Designing an antibody against the SWIRM domain of yeast ADA2

The antibody covers a largely helical surface, with a neighbouring loop, on the SWIRM domain of the Saccharomyces cerevisiae SAGA complex subunit ADA2. Hydrophobic and charged side chains lie close together there.

Target: GGRKKNMTISDIQHAPDYALLSNDEQQLCIQLKILPKPYLVLKEVMFRELLKTGGNLSKSACRELLNIDPIKANRIYDFFQSQNWM

Starting Fv: VH: EVQLVQSGAEVKKPGSSVKVSCKASGGTEVSYTESWVRQAPGQGLEWMGGILRFDGAANYAQKFQGRVTITADESTSTAYMELSSLRSEDTAVYYCARDPLVLLSFQSWGQGTLVTVSS VL: NFMLTQPHSVSESPGKTVTISCTRSSGKTGRPFDYWYQQRPGSAPTTVIYRDNTRPSGVPDRFSGSIDSSSNSASLTISGLKTEDEADYYCQSIDFKGKLMVFGGGTKLTVL

The two are predicted to dock like this:
């Protein structure tokens, strides 16, 4: 099918689970146009891999792991670095 | 918000085992870890182990490896911690605590279960 | 593997500000250890700070957290101290290598 409607900032801010995000995570979701629940799924996937590998995850492995738009995956990787989660 | 209710206090002899239950009610059941944390009288919090659900298996602090077993019964929303070969230094309050994995912080704590080990 | 070190006790007068430190013994700081728990005597711990200085519902805004990567430490700051703030406070982190939740040793806050 075709491209879906553009997601607004309001759609993200009023979505379920928005309050579970940190302020920085809220901004990330707004910047990347990812709803809170899908983001939390990606976060869970990343943390499970970090627990499995003992804190080791390359940017290329992250792109394969998340299986989303590579630009968004790279931004999520850099965000995790900035939060000192990796 | 989930509430965690634990089984009542127990008095045990050295060398025996104890099994403490933790029943969850309310809240949304999504991905989470459920941990057991103990606190000896006058001492700090000590993580014993938990179910870090990334592979569906329990994980234990090295100090307790071989003596502790953590299990869960999804049909009753109840987790269990069994500690074997009890010694007097195992006298403590035992807490269950739940962490939605994505927050990496214990958001709910049980009320605690006092286990006293004495002859 | 690492330890989280807290001062054993701190004290301060009502209305004043106190800061409780939490220092990682080795390795990188900033891995998820900006989590703080309050434990009043005879009670279970409760969460007072999430990552990024977030407070659960019911926790007053006079509680705040911060991270100092240069000193490998985190801090809990409580301003406008009240007598009900007298409690033990614990920091916590996760050691991804060891699959461990790591607590600091705890800090007893006395409000004089």
């Amino acid at each position: 099918g075709g491209r879906k409607k553009n997601m607004t900032i309001s759609d993200i801010q009023h979505a379920p689970d928005y309050a579970l995000l940190s302020n920085d995570e809220q901004q990330l979701c707004i910047q990347l146009k990812i709803l809170p629940k899908p983001y939390l799924v990606l976060k869970e996937v990343m943390f499970r891999e970090l627990l499995k590998t003992g804190g080791n995850l390359s940017k290329s492995a992250c792109r394969e792991l998340l299986n989303i738009d590579p630009i968004k995956a790279n931004r999520i990787y850099d965000f995790f670095q900035s939060q000192n989660w990796m | 918000e989930v509430q965690l209710v634990q089984s009542g206090a127990e008095v045990k002899k050295p060398g025996s085992s104890v099994k403490v239950s933790c029943k969850a009610s309310g809240g949304t059941e999504v991905s989470y870890t459920e941990s057991w944390v103990r606190q000896a009288p006058g001492q700090g919090l000590e993580w014993m182990g938990g179910i870090l659900r990334f592979d569906g298996a329990a994980n234990y602090a090295q100090k307790f490896q071989g003596r502790v077993t953590i299990t869960a019964d999804e049909s009753t929303s109840t987790a269990y911690m069994e500690l074997s070969s009890l010694r007097s230094e195992d006298t403590a309050v035992y807490y269950c605590a739940r962490d939605p994995l994505v927050l990496l912080s214990f958001q709910s704590w049980g009320q605690g279960t006092l286990v006293t080990v004495s002859s | 593997n690492f330890m989280l070190t807290q001062p054993h006790s701190v004290s301060e007068s009502p209305g004043k500000t106190v800061t409780i430190s939490c220092t990682r013994s080795s390795g990188k700081t900033g891995r998820p250890f900006d989590y703080w728990y309050q434990q009043r005597p005879g009670s279970a711990p409760t969460t007072v700070i999430y990552r990024d200085n977030t407070r659960p519902s019911g926790v007053p805004d006079r509680f705040s957290g911060s991270i100092d990567s240069s000193s490998n430490s985190a801090s809990l700051t409580i301003s406008g101290l009240k007598t009900e703030d007298e409690a033990d406070y614990y920091c916590q982190s996760i050691d991804f290598k060891g699959k461990l939740m790591v607590f600091g040793g705890g800090t007893k806050l006395t409000v004089l």

HC and LC mark the antibody's heavy and light chains, each numbered sequentially; residues without either label belong to the target. All structures and binding outcomes here are computed predictions, not laboratory observations. The starting design is the first running best.

1. LC Arg31, which shares a backbone hydrogen bond with Asn84, changes to Lys, and LC Pro32, resting on Trp85, to His. True or false: predicted binding stays about level? Result: True, and the running best stands. Neither new residue is placed reliably enough to say why.

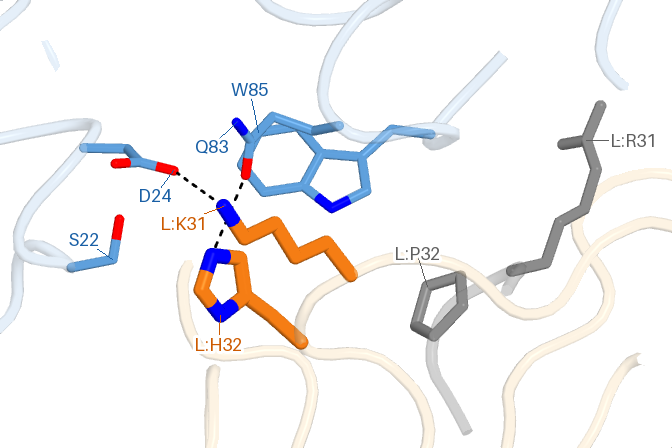
LC Arg31 to Lys and LC Pro32 to His near Asp24 and Trp85, with old side chains gray, new ones orange and target residues blue. Dashes in these pictures mark polar contacts in a single prediction; some don't hold up in repeat predictions, and the text doesn't count them.

2. The same two changes are joined by HC Val102 to Ser and LC Phe96 to Tyr. The valine touches Leu40, Lys43 and Glu44; the phenylalanine, Phe47, Leu50 and Leu51. Is this candidate predicted to bind better? Result: No, comparably, so it is not kept. In a shifted pose, HC Ser102 retains only a backbone hydrogen bond to Lys43, while LC Tyr96 bonds to the Trp85 backbone and LC His32 to Asn84. Gains and losses may cancel.

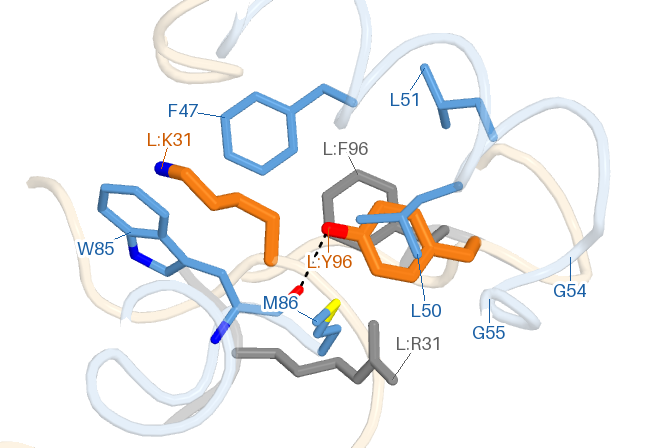
LC Phe96 to Tyr and LC Arg31 to Lys, with Phe47, Leu50 and Trp85.

3. LC Phe96 to Tyr now comes with LC Gly30 to Arg and LC Ile94 to Leu. The glycine grazes Gln83, Asn84 and Trp85; the isoleucine has no lasting contact. Is binding expected to strengthen, weaken or hold? Result: It holds, by this estimate, and nothing is adopted. The new contacts are uncertain.

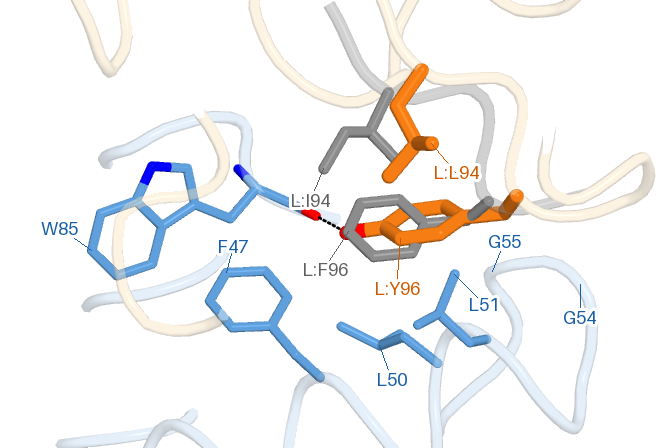
LC Phe96 to Tyr and LC Ile94 to Leu, with Phe47, Leu51 and Trp85.

4. HC Val102 to Ser and LC Phe96 to Tyr come as a pair, replacing side chains that lie against helical target residues. True or false: predicted binding matches the running best? Result: False; it is predicted worse, and the pair is dropped. The geometry is unclear, but the comparison suggests that the two extra changes in candidate 2 offset a cost.

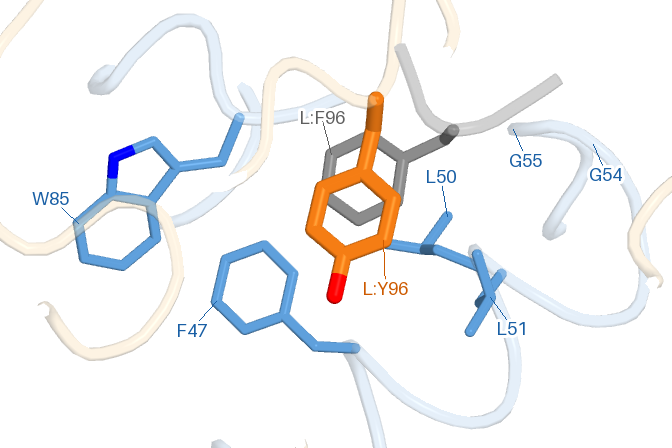
LC Phe96 to Tyr, with Phe47, Leu50, Leu51 and Trp85.

5. HC Phe54, lying against Arg48, changes to Val. LC Asp52, hydrogen-bonded to Ser22 and the Asn23 backbone, changes to Gly. Is this the better binder in prediction? Result: No, it is predicted worse and is discarded. No dependable structure emerges, though glycine has no side chain to replace the aspartate's bonds, a plausible cost.

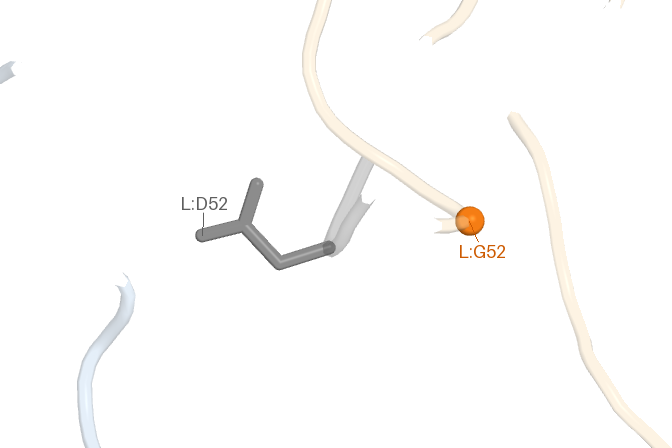
LC Asp52 to Gly, with no target residue near enough to draw.

6. HC Phe54 to Val and LC Arg31 to Lys, at the Arg48 and Asn84 contacts, accompany HC Leu52 to Phe and LC Pro56 to Ala, where there is no stable contact. Does this strengthen, weaken or preserve modelled binding? Result: Strengthens, by this estimate, and all four enter the running best. The antibody shifts: HC Phe52 meets Glu44, Arg48 and Leu51, HC Val54 touches Glu44, and LC Lys31 forms a salt bridge with Asp24. The ring may help by covering leucine and the hydrocarbon stems of charged residues, but its effect is not isolated.

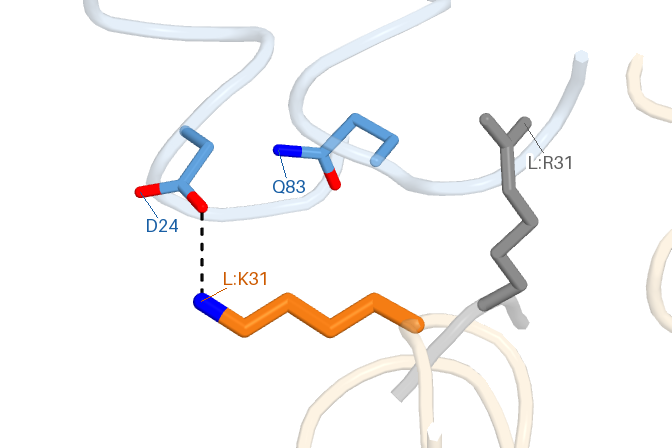
LC Arg31 to Lys, with Asp24 and Gln83.

7. HC Leu101, touching Leu40, changes to Gln, and LC Asp52, bonded to the Asn23 backbone, to Tyr. HC Pro100 to Ile and HC Leu103 to Tyr alter residues without regular partners. True or false: predicted binding is about unchanged? Result: False; it is predicted worse, and the running best stays. The new placement is uncertain, but losing a hydrophobic contact or the aspartate's bond could matter.

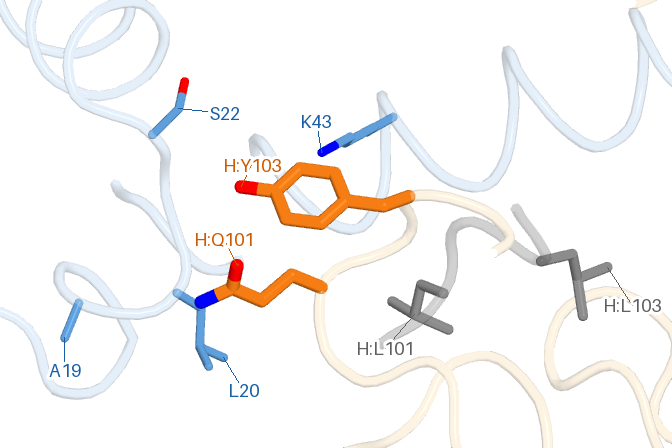
HC Leu101 to Gln and HC Leu103 to Tyr, with Leu20 and Lys43.

8. HC Val102, on Leu40, changes to Asp; LC Phe96, among Phe47, Leu50, Leu51 and Trp85, to Val; and LC Lys97, brushing Gly54, to Asn. Is better binding predicted? Result: No, far worse, and none is kept. With no trustworthy pose, the suspects are a charge beside leucine and a valine too small for the hydrophobic patch.

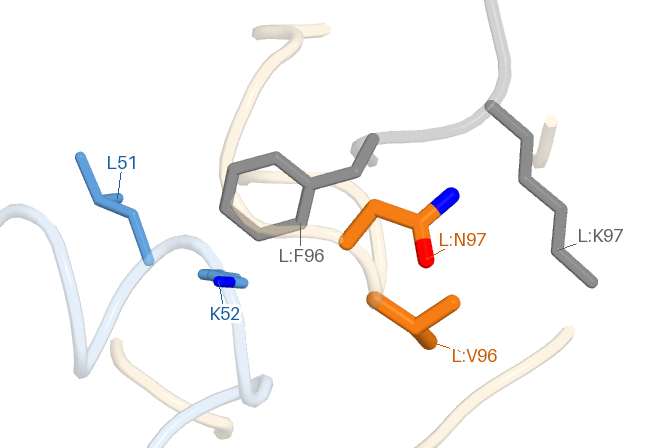
LC Phe96 to Val and LC Lys97 to Asn, with Leu51 and Lys52.

9. HC Ser31, now without a firm contact, changes to Tyr, and HC Asn59, against Leu51, to Arg. Should computed binding strengthen, weaken or hold? Result: It holds, by this estimate, leaving the running best in place. HC Arg59 still touches Leu51. As the pose shifts, HC Tyr31 reaches Glu44 while HC Phe52 and HC Val54 leave it, apparently an even trade.

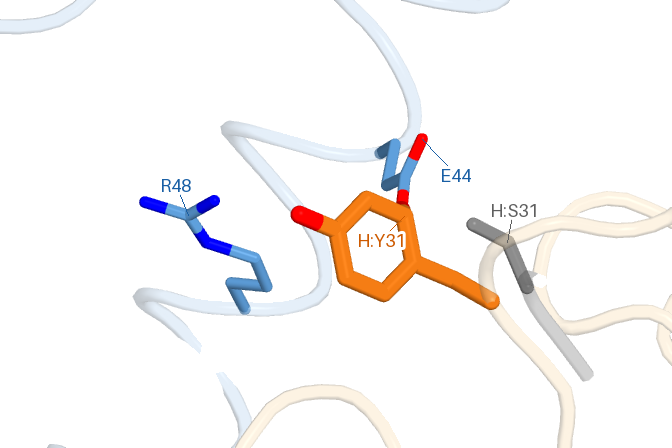
HC Ser31 to Tyr, with Glu44 and Arg48.

10. LC Lys31 to Arg, LC Asp52 to Ala and LC Phe96 to Leu alter the partners of Asp24, Asn23 and the hydrophobic patch, respectively. The unengaged HC Leu103 changes to Thr. True or false: predicted affinity stays similar? Result: False; it is predicted much weaker, and the candidate is set aside. Its contacts are unresolved, but it repeats two possible costs: removing the aspartate and removing the ring.

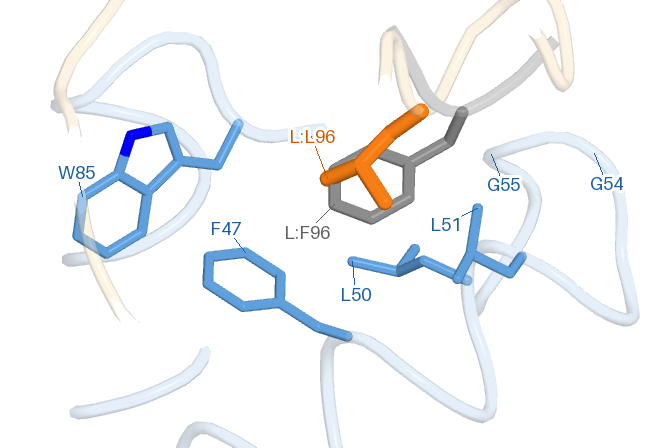
LC Phe96 to Leu, with Phe47, Leu50, Leu51 and Trp85.

11. HC Leu103 changes to Trp, and LC Arg51 to Phe. The leucine has no consistent partner, whereas the arginine hydrogen-bonds to the backbone of Ala19, Leu20 and Leu21. Is this candidate predicted to be stronger? Result: No, far weaker, so neither change stays. The structure is doubtful, but phenylalanine cannot supply those bonds; the bulky tryptophan may also contribute.

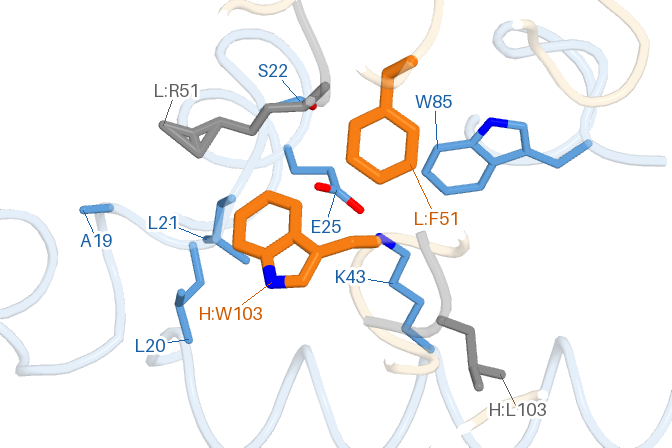
LC Arg51 to Phe and HC Leu103 to Trp, with Ala19, Leu20 and Leu21.

12. HC Ser31 changes to Gly, LC Leu100 to Ser and LC Met101 to His. Only the leucine has a settled contact, with Leu51. Does this strengthen, weaken or preserve predicted binding? Result: Strengthens, by this estimate, and all three carry forward. The backbone of HC Gly31 bonds to Glu44, while neither new LC residue engages the target. The pose moves, HC Asp55 switches its salt bridge from Arg48 to Lys52, and HC Phe52 also reaches Lys52. The benefit may lie in this reseating.

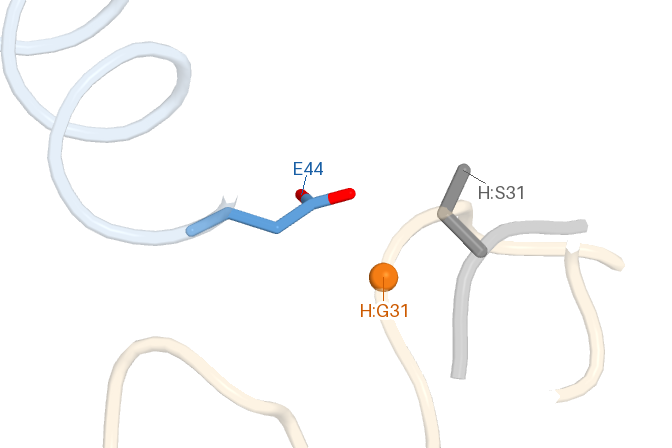
HC Ser31 to Gly, with Glu44.

13. HC Val102, now against Leu40, Lys43 and Glu44, changes to Ser, and LC Phe96, on the hydrophobic patch, to Tyr. True or false: candidate and running best are predicted to bind about equally? Result: False; the candidate is predicted better and becomes the running best. HC Ser102 keeps the backbone bond to Lys43. LC Tyr96 covers Leu50, Leu51, Gly54 and Gly55 and hydrogen-bonds to the Trp85 backbone, adding a polar anchor to aromatic packing. This same pair loses in candidate 4, so its value seems to depend on the intervening changes.

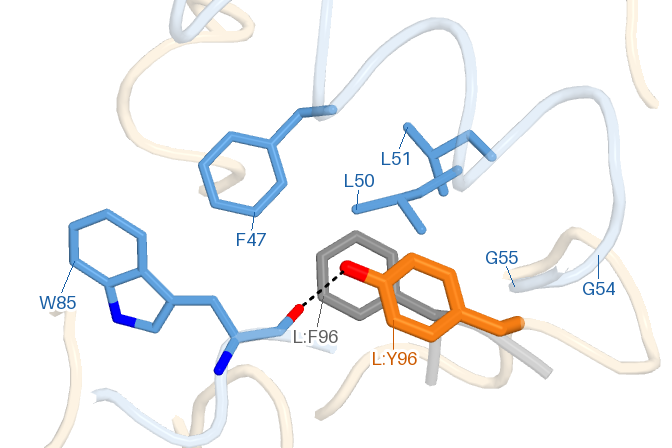
LC Phe96 to Tyr, with Leu50, Leu51, Gly54, Gly55 and Trp85.

14. HC Ala57, just reaching Lys52, changes to Thr, and HC Asp99, with no persistent contact, to Leu. Is this predicted to be the better binder? Result: Yes, and both join the running best. HC Thr57 hydrogen-bonds to Lys52, a plausible gain since a hydroxyl can accept a bond from lysine. HC Leu99 stays off the target, though it could help indirectly.

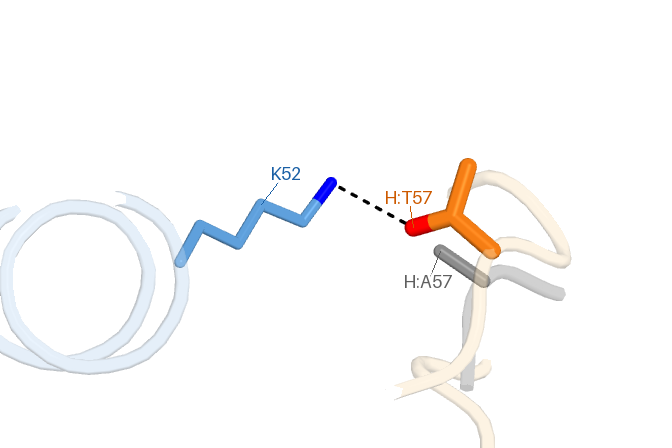
HC Ala57 to Thr, with Lys52.

15. HC Val30, lacking a regular partner, changes to Arg, and LC Ile94, skimming Leu51, to Leu. Is binding expected to strengthen, weaken or hold? Result: It weakens, by this estimate, and both are dropped. HC Arg30 finds no partner. LC Leu94 settles on Leu51, but LC Phe33 leaves Phe47 and LC Arg51 loses its salt bridge with Glu25. Those losses may outweigh the local gain.

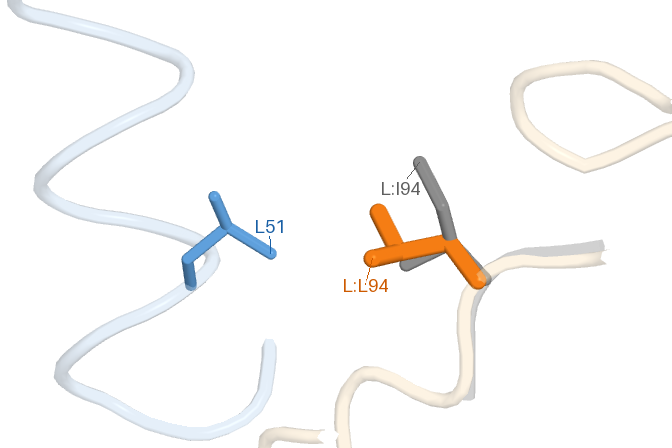
LC Ile94 to Leu, with Leu51.

16. HC Val54, against Arg48, changes to Tyr, and HC Leu101, against Glu44 and Arg48, to Ile. True or false: predicted binding remains about equal? Result: False; it is predicted far worse, and the running best stands. HC Ile101 keeps both contacts and adds Phe47, but HC Tyr54 disengages, HC Phe52 leaves Arg48 and HC Thr57 loses Lys52. Despite gains elsewhere, disruption of that HC loop is the likely cost, and either change could cause it.

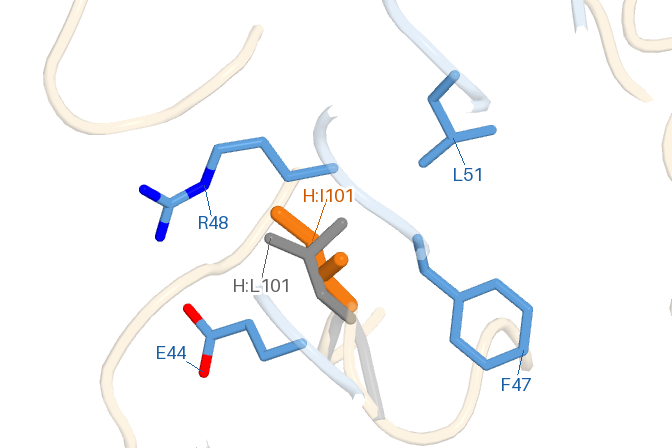
HC Leu101 to Ile, with Glu44, Phe47, Arg48 and Leu51.

The overall best is candidate 14, which also carries the changes of candidates 6, 12 and 13. It is predicted to bind far better than the start, with a confidently modelled interface.

Final Fv: VH: EVQLVQSGAEVKKPGSSVKVSCKASGGTEVGYTESWVRQAPGQGLEWMGGIFRVDGTANYAQKFQGRVTITADESTSTAYMELSSLRSEDTAVYYCARLPLSLLSFQSWGQGTLVTVSS VL: NFMLTQPHSVSESPGKTVTISCTRSSGKTGKPFDYWYQQRPGSAPTTVIYRDNTRASGVPDRFSGSIDSSSNSASLTISGLKTEDEADYYCQSIDYKGKSHVFGGGTKLTVL

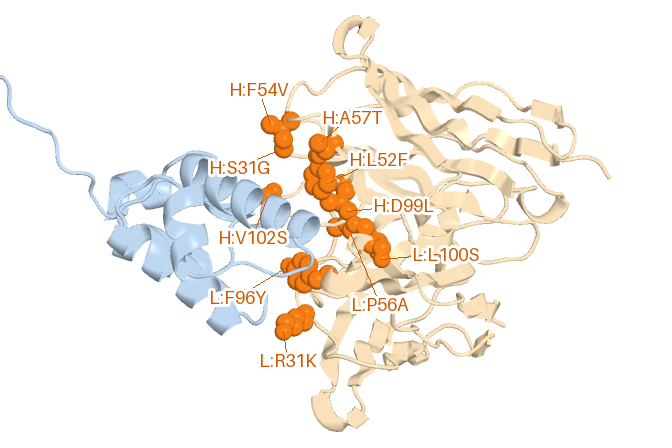
The final complex, target pale blue and antibody pale orange, with side chains that differ from the start as orange spheres.

The predictions favor aromatic cover for the target's hydrophobic patch: LC Phe33 on Phe47 and Trp85, and LC Tyr96 on Leu50 and Leu51, with a bond to the Trp85 backbone. Along the helix they favor hydrophobic HC Phe52, HC Val54 and HC Leu101 around Arg48, with HC Leu104 on Phe47. Charged tips get polar partners: HC Asp55 and HC Thr57 for Lys52, LC Arg51 for Glu25, and the backbone of the small HC Ser102 for Lys43.

They disfavor candidates with an aliphatic residue at LC 96, a ring replacing LC Arg51, no aspartate at LC 52 or an acid at HC 102, and those that loosen the hold on Arg48 and Lys52. Because the changes come in groups, these preferences are inferences, and each is best tested again when the pose shifts.